The target is a ModE family transcriptional regulator from Archaeoglobales, possibly just one domain of it.

Target sequence: MEVGLRFWIEFEGKPVMGRGGYDILKNIEKFQSISKASRALGMSYRFIWDYIRRMENVLGERVVESEKGGVEGGRTTLTPLGKKLIDIYENFENTLKSALNGVRGIVEEVGENKVVITLDNNEFNIGDAVVIFKNGKIPRVKVK

Starting binder: MEVDISIDGNYLIIKLSFSKDGKKFSLKIEIPYSKEFEKSEKLKRLVYSIIIEFFKDSKKFLN

In silico complex, binder last:
């Protein structure tokens, strides 16, 4: 079974960014140019600027910064906050993917209140809380 | 970390909130509700998996 999932970041109860905002910031980081990001994403230049301004208004801090350019025009780069938003979004996305894919294992022994499971790989530490699905699969989820 | 779960129209909403220095940022997760998505083990599995994974790494998001 496949389940569609959307997620986004809020600050003080107000939307900051979801996938669209993340894609904008990644392309600005890559190209250092809103015009090039606009072409790469198929988003208008004005839409990108409006999105960024909304993020900055909610956060109270700049997400991008512009440098004046000579004949070639200016360039636009991420501030430290802009880079942090990318990291936060990627960490959220990776954590969601881990929660939805899980680690596979086979029950080797069963006790009264314990099971011994051999895992395909072990990413667990003492104290981790886990959910185990017997004969089941976590629904596949697409991040939109 | 605070966890809020609600139903909003045709969506299940999970809100994970992280506070630092009196300021709150949140991750909102929107999952389409379907008639196949009843009070079932599948819904519980999904919700628990999400909460547990974010609880493990909650300090990471408080920065």
């Amino acid at each position: 079974m496949e389940v569609g999932l959307r997620f986004w970041i809020e600050f003080e109860g107000k939307p900051v960014m979801g996938r669209g905002g993340y894609d904008i910031l990644k392309n600005i980081e890559k190209f250092q140019s809103i015009s090039k990001a606009s072409r790469a994403l198929g988003m208008s230049y004005r839409f990108i600027w409006d999105y960024i301004r909304r993020m900055e208004n909610v956060l109270g801090e700049r997400v991008v910064e512009s440098e004046k350019g000579g004949v070639e025009g200016g360039r636009t780069t991420l501030t430290p906050l802009g880079k942090k938003l990318i990291d936060i979004y990627e960490n959220f996305e990776n954590t969601l993917k881990s929660a939805l894919n899980g680690v596979r294992g086979i029950v080797e022994e069963v006790g009264e209140n314990k099971v011994v499971i051999t895992l395909d790989n072990n990413e667990f530490n003492i104290g981790d809380a886990v959910v185990i699905f017997k004969n089941g699969k976590i629904p596949r989820v697409k991040v939109k | 970390m605070e966890v809020d779960i609600s139903i909003d129209g045709n969506y299940l909403i999970i809100k994970l909130s992280f506070s630092k220095d009196g300021k709150k940022f949140s991750l909102k997760i929107e999952i389409p509700y379907s008639k196949e998505f009843e009070k079932s083990e599948k819904l519980k599995r999904l919700v628990y998996s999400i909460i547990i994974e974010f609880f493990k790494d909650s300090k990471k998001f408080l920065n």

All structures and changes in binding described here were predicted by computation, not measured.

The first step was S26D+I50V. Binder Ser26 made a strand-to-strand backbone hydrogen bond with target Glu10, while Ile50, in the binder's second helix, rested on target Leu96. The pair ranked worse than the start and was dropped. Asp26 kept the bond but put a negative charge beside Glu10, Val50 moved to target Leu100, and binder Lys24 lost its hydrogen bonds to Glu12. Charge repulsion is a plausible cause, though neither swap was isolated.

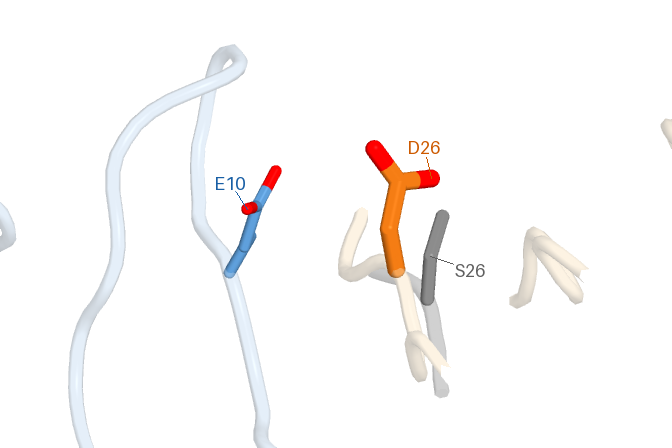
S26D beside target Glu10, with the old side chain in gray, the new one in orange and target residues in blue. Only one of the repeated predictions is pictured each time, with dashes for its possible hydrogen bonds; the description keeps to bonds found in a majority of the models.

Next came R45E, where the second helix's arginine lay against target Phe133. Predicted affinity was essentially unchanged, so the start remained the baseline. Glu45 touched the same ring, suggesting that the sign of the charge mattered little.

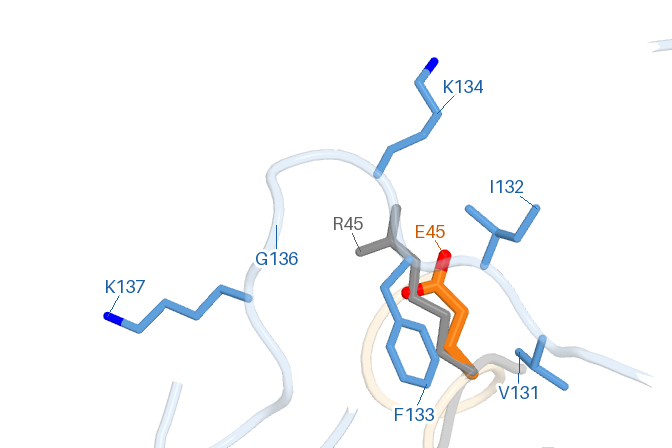
R45E with target Val131, Phe133 and their neighbours.

K24L+S26V+I52M changed two strand residues, hydrogen-bonded to target Glu12 and Glu10 respectively, and a helix residue touching target Val131. The predicted effect was negative. Val26 preserved its backbone bond, but Leu24 only grazed Phe11 and Glu12, and Met52 found no lasting partner. As in the first step, the strand pairing had come undone at Glu12, which may explain the loss.

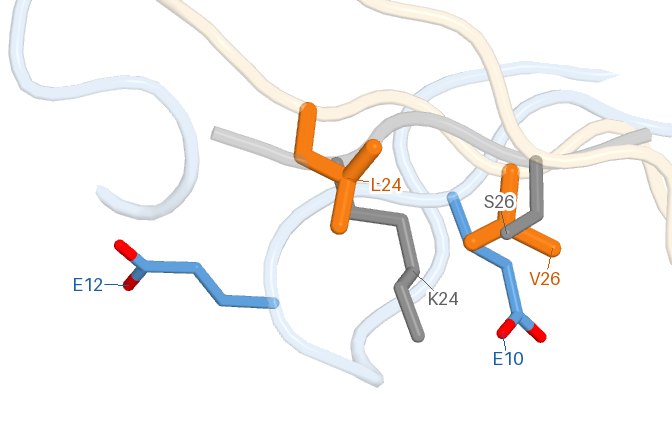
K24L and S26V opposite target Glu10 and Glu12.

In K28R+E36I, the original lysine paired with the backbone of target Trp8, lay across Trp8 and Glu10, and formed a salt bridge with the latter. Binder Glu36, in the first helix, was off the interface. This variant ranked worse. Arg28 retained the pairing and packing but not the salt bridge, which binder Lys15 took up. Binder Lys20 also came near the like-charged target Lys84, and Lys24 lost a bond to Glu12. Ile36 stayed clear of the target, and the blame could not be assigned to either swap.

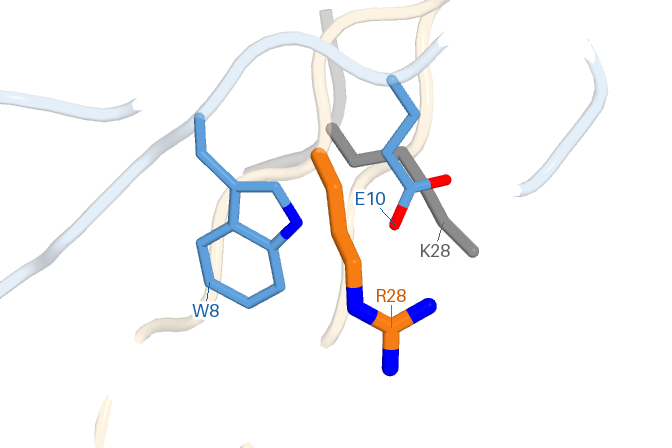
K28R over target Trp8 and Glu10.

R45F returned to the arginine on target Phe133. It made no real difference to the ranking and was not kept. Phe45 reached both Phe133 and Ile138, while binder Ile52 left Val131. Apparently this patch offered little reward for an aromatic ring.

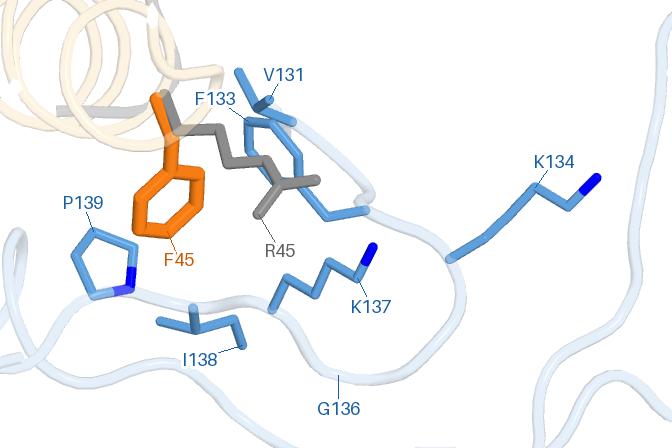
R45F among target Val131, Phe133, Ile138 and nearby residues.

I52K put a charge in place of the isoleucine touching target Val131. The predicted effect was neutral, and the baseline stood. Lys52 had no consistent contact, and binder Arg45 came off Phe133, so this edge of the interface seemed dispensable.

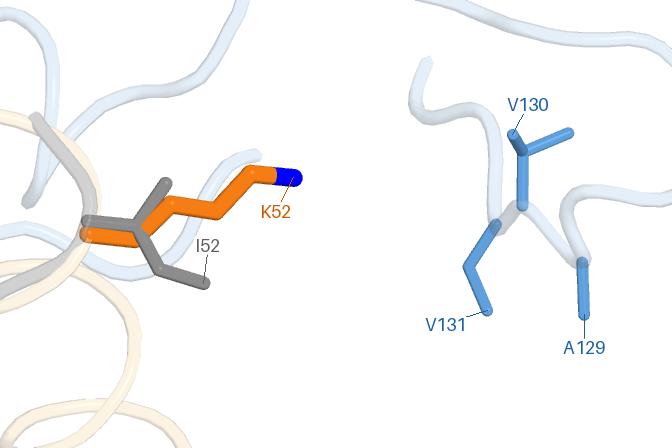
I52K near target Ala129, Val130 and Val131.

F18E+L27A involved two hydrophobic residues of the binder's sheet: Phe18 touched target Phe92, and Leu27 touched both Phe7 and Phe92. The design ranked far worse, and the complex could not be modelled reliably. Adding a charge and removing bulk beside those aromatic rings probably disrupted the hydrophobic interface, and perhaps the binder's own core.

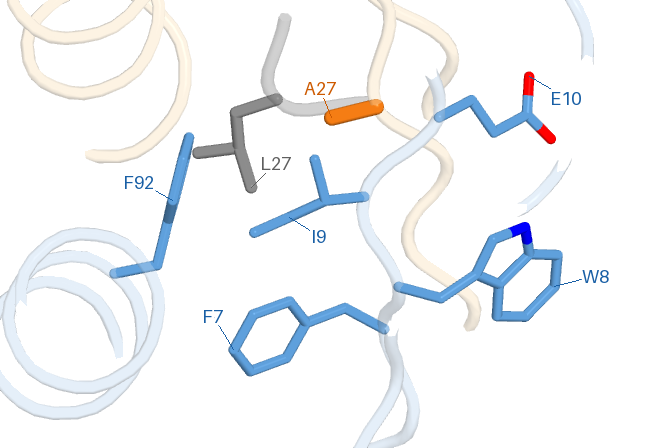
L27A with target Phe7 through Glu10 and Phe92.

The next step was I50V+N63K. Ile50 sat on target Leu96, and the binder's terminal Asn63 just brushed Lys84. These swaps were predicted to strengthen binding and became the new baseline.

The binder settled into a shifted position, with Val50 still on Leu96 and Lys63 free of the target. Binder Ile29 gained target Phe7, Phe37 reached Leu100, and Arg45 hydrogen-bonded to the backbone of Ala99. The Phe18 and Ile52 contacts and the Lys28 salt bridge disappeared. A smaller side chain may have let the helix reseat, but I50V had also been part of the losing first step, so it cannot be credited alone.

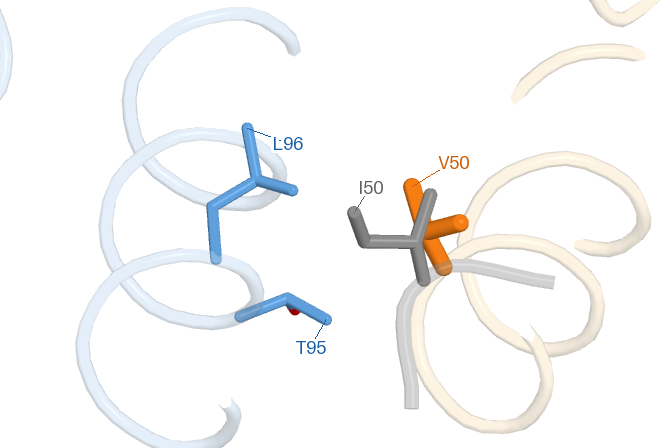
I50V by target Thr95 and Leu96, with the old binder superimposed on the new pose.

On that baseline came E30R+S40T+E53D. Binder Glu30 had a backbone bond and a salt bridge with target Arg6 and leaned on Trp8. Ser40 was in a loop off the interface, and Glu53 now lay against target Asn91, Phe92 and Thr95. Predicted affinity was far lower, with no trustworthy binding mode. Placing arginine opposite Arg6 would turn attraction into repulsion, making it a likely suspect, although shortening residue 53 could also have hurt.

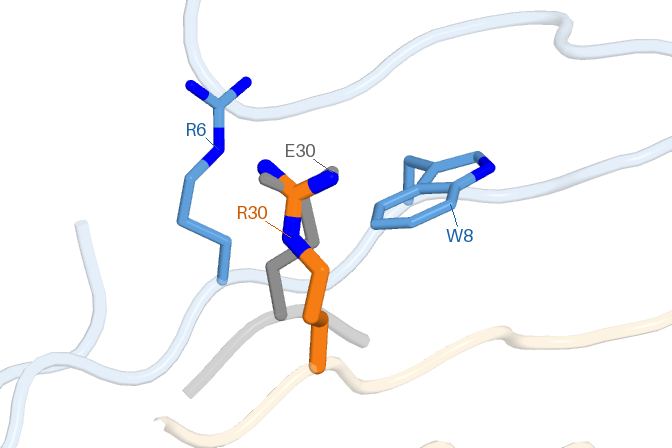
E30R opposite target Arg6 and Trp8.

K28H followed, at the lysine that still paired with target Trp8 and touched Trp8 and Glu10. It ranked level with the baseline and was set aside. His28 kept the backbone bond and the Trp8 contact, while binder Lys15 formed a salt bridge with Glu10. A lysine at 28 therefore looked unnecessary.

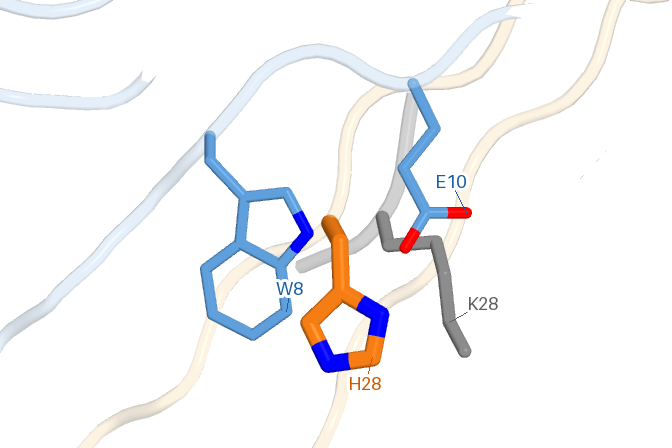
K28H beside target Trp8 and Glu10.

E41T+E53F+D57E altered three residues along the second helix. Glu41 had no regular target partner, Glu53 met target Asn91, Phe92 and Thr95, and Asp57 met Ile88 and Phe92. The combination was predicted to weaken binding. Phe53 kept the same neighbours and Thr41 reached Phe133, but Glu57 lost touch with the target. Binder Leu27, Phe37 and Arg45 also came away from Phe7, Leu100 and Ala99, respectively. The lost packing probably outweighed the gains.

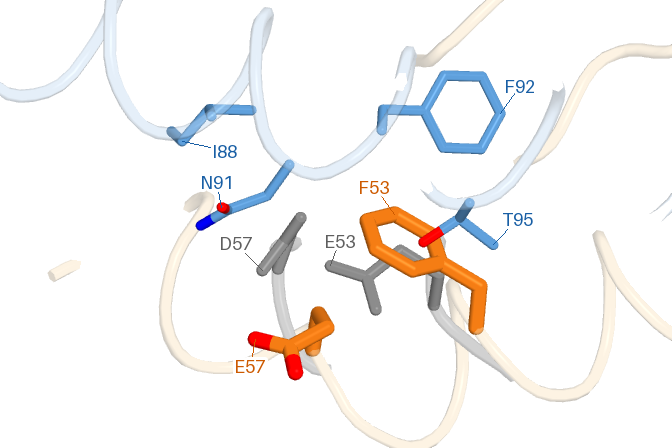
E53F and D57E facing target Ile88, Asn91, Phe92 and Thr95.

K28H+Y33Q+E38L combined the swap over target Trp8 and Glu10 with changes at Tyr33, in a loop, and Glu38, in the first helix, neither of which engaged the target. The predicted effect was positive, and all three were carried forward. His28 again paired with and lay against Trp8, while Gln33 and Leu38 remained outside the interface. Since K28H alone had been neutral, the gain presumably involved one or both of the others, but the contacts did not explain it.

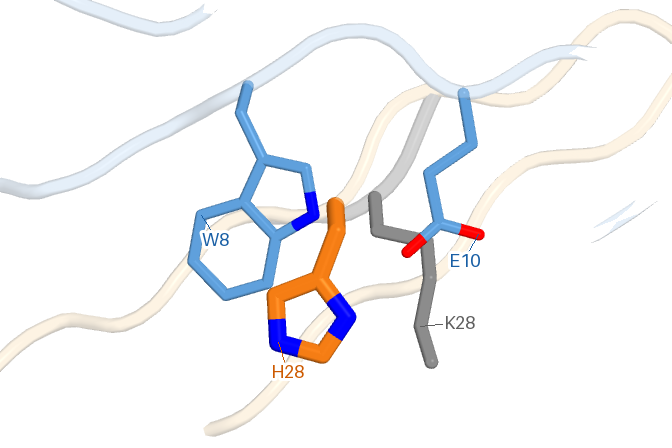
K28H, in the triple variant, with target Trp8 and Glu10.

Then came F25V+L27E on the pairing strand, where Phe25 covered target Ile9 and Phe92, and Leu27 covered Phe7 and Phe92. This ranked far below the baseline, and no dependable complex emerged. Shrinking one side chain and forcing a carboxylate among hydrophobic groups would both be costly. Both variants that replaced Leu27 had now fared very badly, though each carried a second swap.

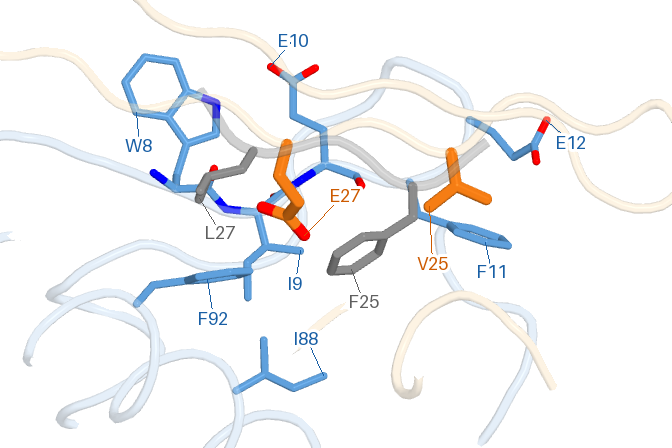
F25V and L27E with target Trp8 through Glu12, Ile88 and Phe92, the variant superimposed on the earlier design's pose.

In L46Y+E53L, the original leucine nestled among target Leu96, Ala99 and Leu100. The glutamate hydrogen-bonded to Asn91 and also touched Phe92 and Thr95. The predicted effect was strongly negative. The binder shifted, leaving Tyr46 with only Leu100 and carrying Leu53 over to Ser98, Ala99 and Phe133. Binder Phe37 and Lys42 lost Leu100, and Asp57 lost Ile88. Tyrosine may have been too bulky for its site, and leucine could not replace the glutamate's hydrogen bond.

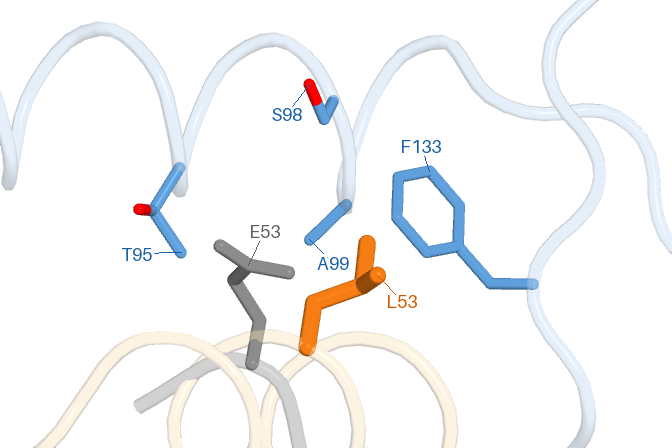
E53L with target Thr95, Ser98, Ala99 and Phe133, the old binder superimposed on the new pose.

D57Q changed only the aspartate lying against target Ile88 and Phe92. Predicted affinity was higher, making this the baseline. Gln57 held both contacts and added Asn91. Binder Lys60 gained a salt bridge with target Asp87 and Arg45 touched Phe133, although Glu53 lost its Asn91 hydrogen bond and Phe61 left Leu59. A neutral amide probably suited this largely hydrophobic spot better than a charge. That would fit the similarly sized but charged Glu57 having lost contact earlier.

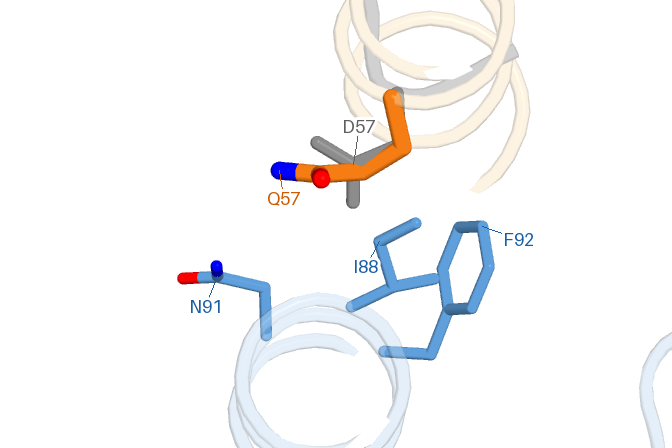
D57Q against target Ile88, Asn91 and Phe92.

P32D+R45Y+S49K replaced the proline on target Gly4, the arginine that bonded to the Ala99 backbone and touched Phe133, and a serine skimming Thr95. The ranking hardly moved, so the swaps were not adopted. Asp32, which has the backbone NH that proline lacks, paired with Gly4 and formed a salt bridge with target Lys144. Tyr45 and Lys49 both met Ala99, and Lys49 bridged to target Glu123. Losses may have cancelled these gains: residue 45 gave up its hydrogen bond, and binder Ile31, Leu46 and Lys60 parted from Leu5, Leu96 and Asp87, respectively.

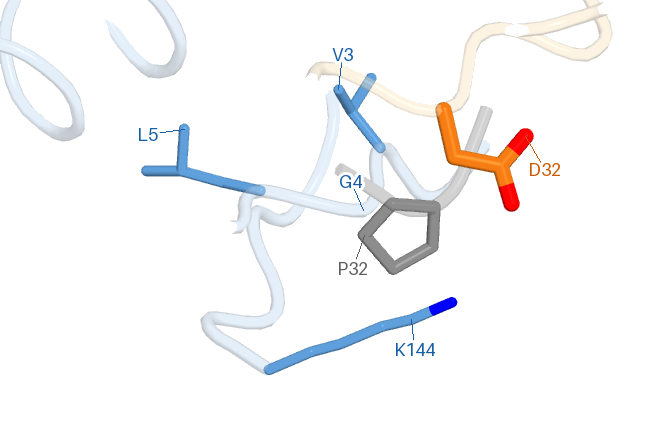
P32D near target Val3, Gly4, Leu5 and Lys144.

The best design overall carried K28H+Y33Q+E38L+I50V+D57Q+N63K. It ranked far better than the start, and its interface was predicted with confidence.

Final binder: MEVDISIDGNYLIIKLSFSKDGKKFSLHIEIPQSKEFLKSEKLKRLVYSVIIEFFKQSKKFLK

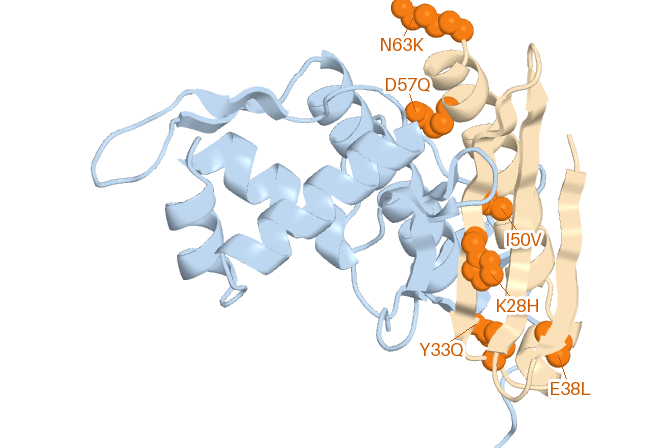
The whole final complex, with the target in pale blue, the binder in pale orange and side chains that differ from the start as orange spheres.

For this target, the predictions favor a binder strand whose residues 24, 26, 28 and 30 pair with target Glu12, Glu10, Trp8 and Arg6. They favor an acid at 30 opposite Arg6, and accept lysine or histidine at 28. The intervening Phe25, Leu27 and Ile29 supply hydrophobic cover for target Phe7, Ile9, Phe92 and Leu96.

Along the binder's second helix, the preferred set is leucine at 46 and a small hydrophobic residue at 50 against Leu96, glutamate at 53 by Asn91, and neutral glutamine at 57. Phe54 and Phe61 extend the packing over Phe92, Phe11 and Ile88. Position 45 tolerated varied side chains, as did 52 in the starting pose.

Judging mostly from combined swaps, the models discourage like charges facing Arg6 or Glu10, small or charged replacements at 18, 25 and 27, extra bulk at 46, and changes that loosen the strand pairing at Glu12.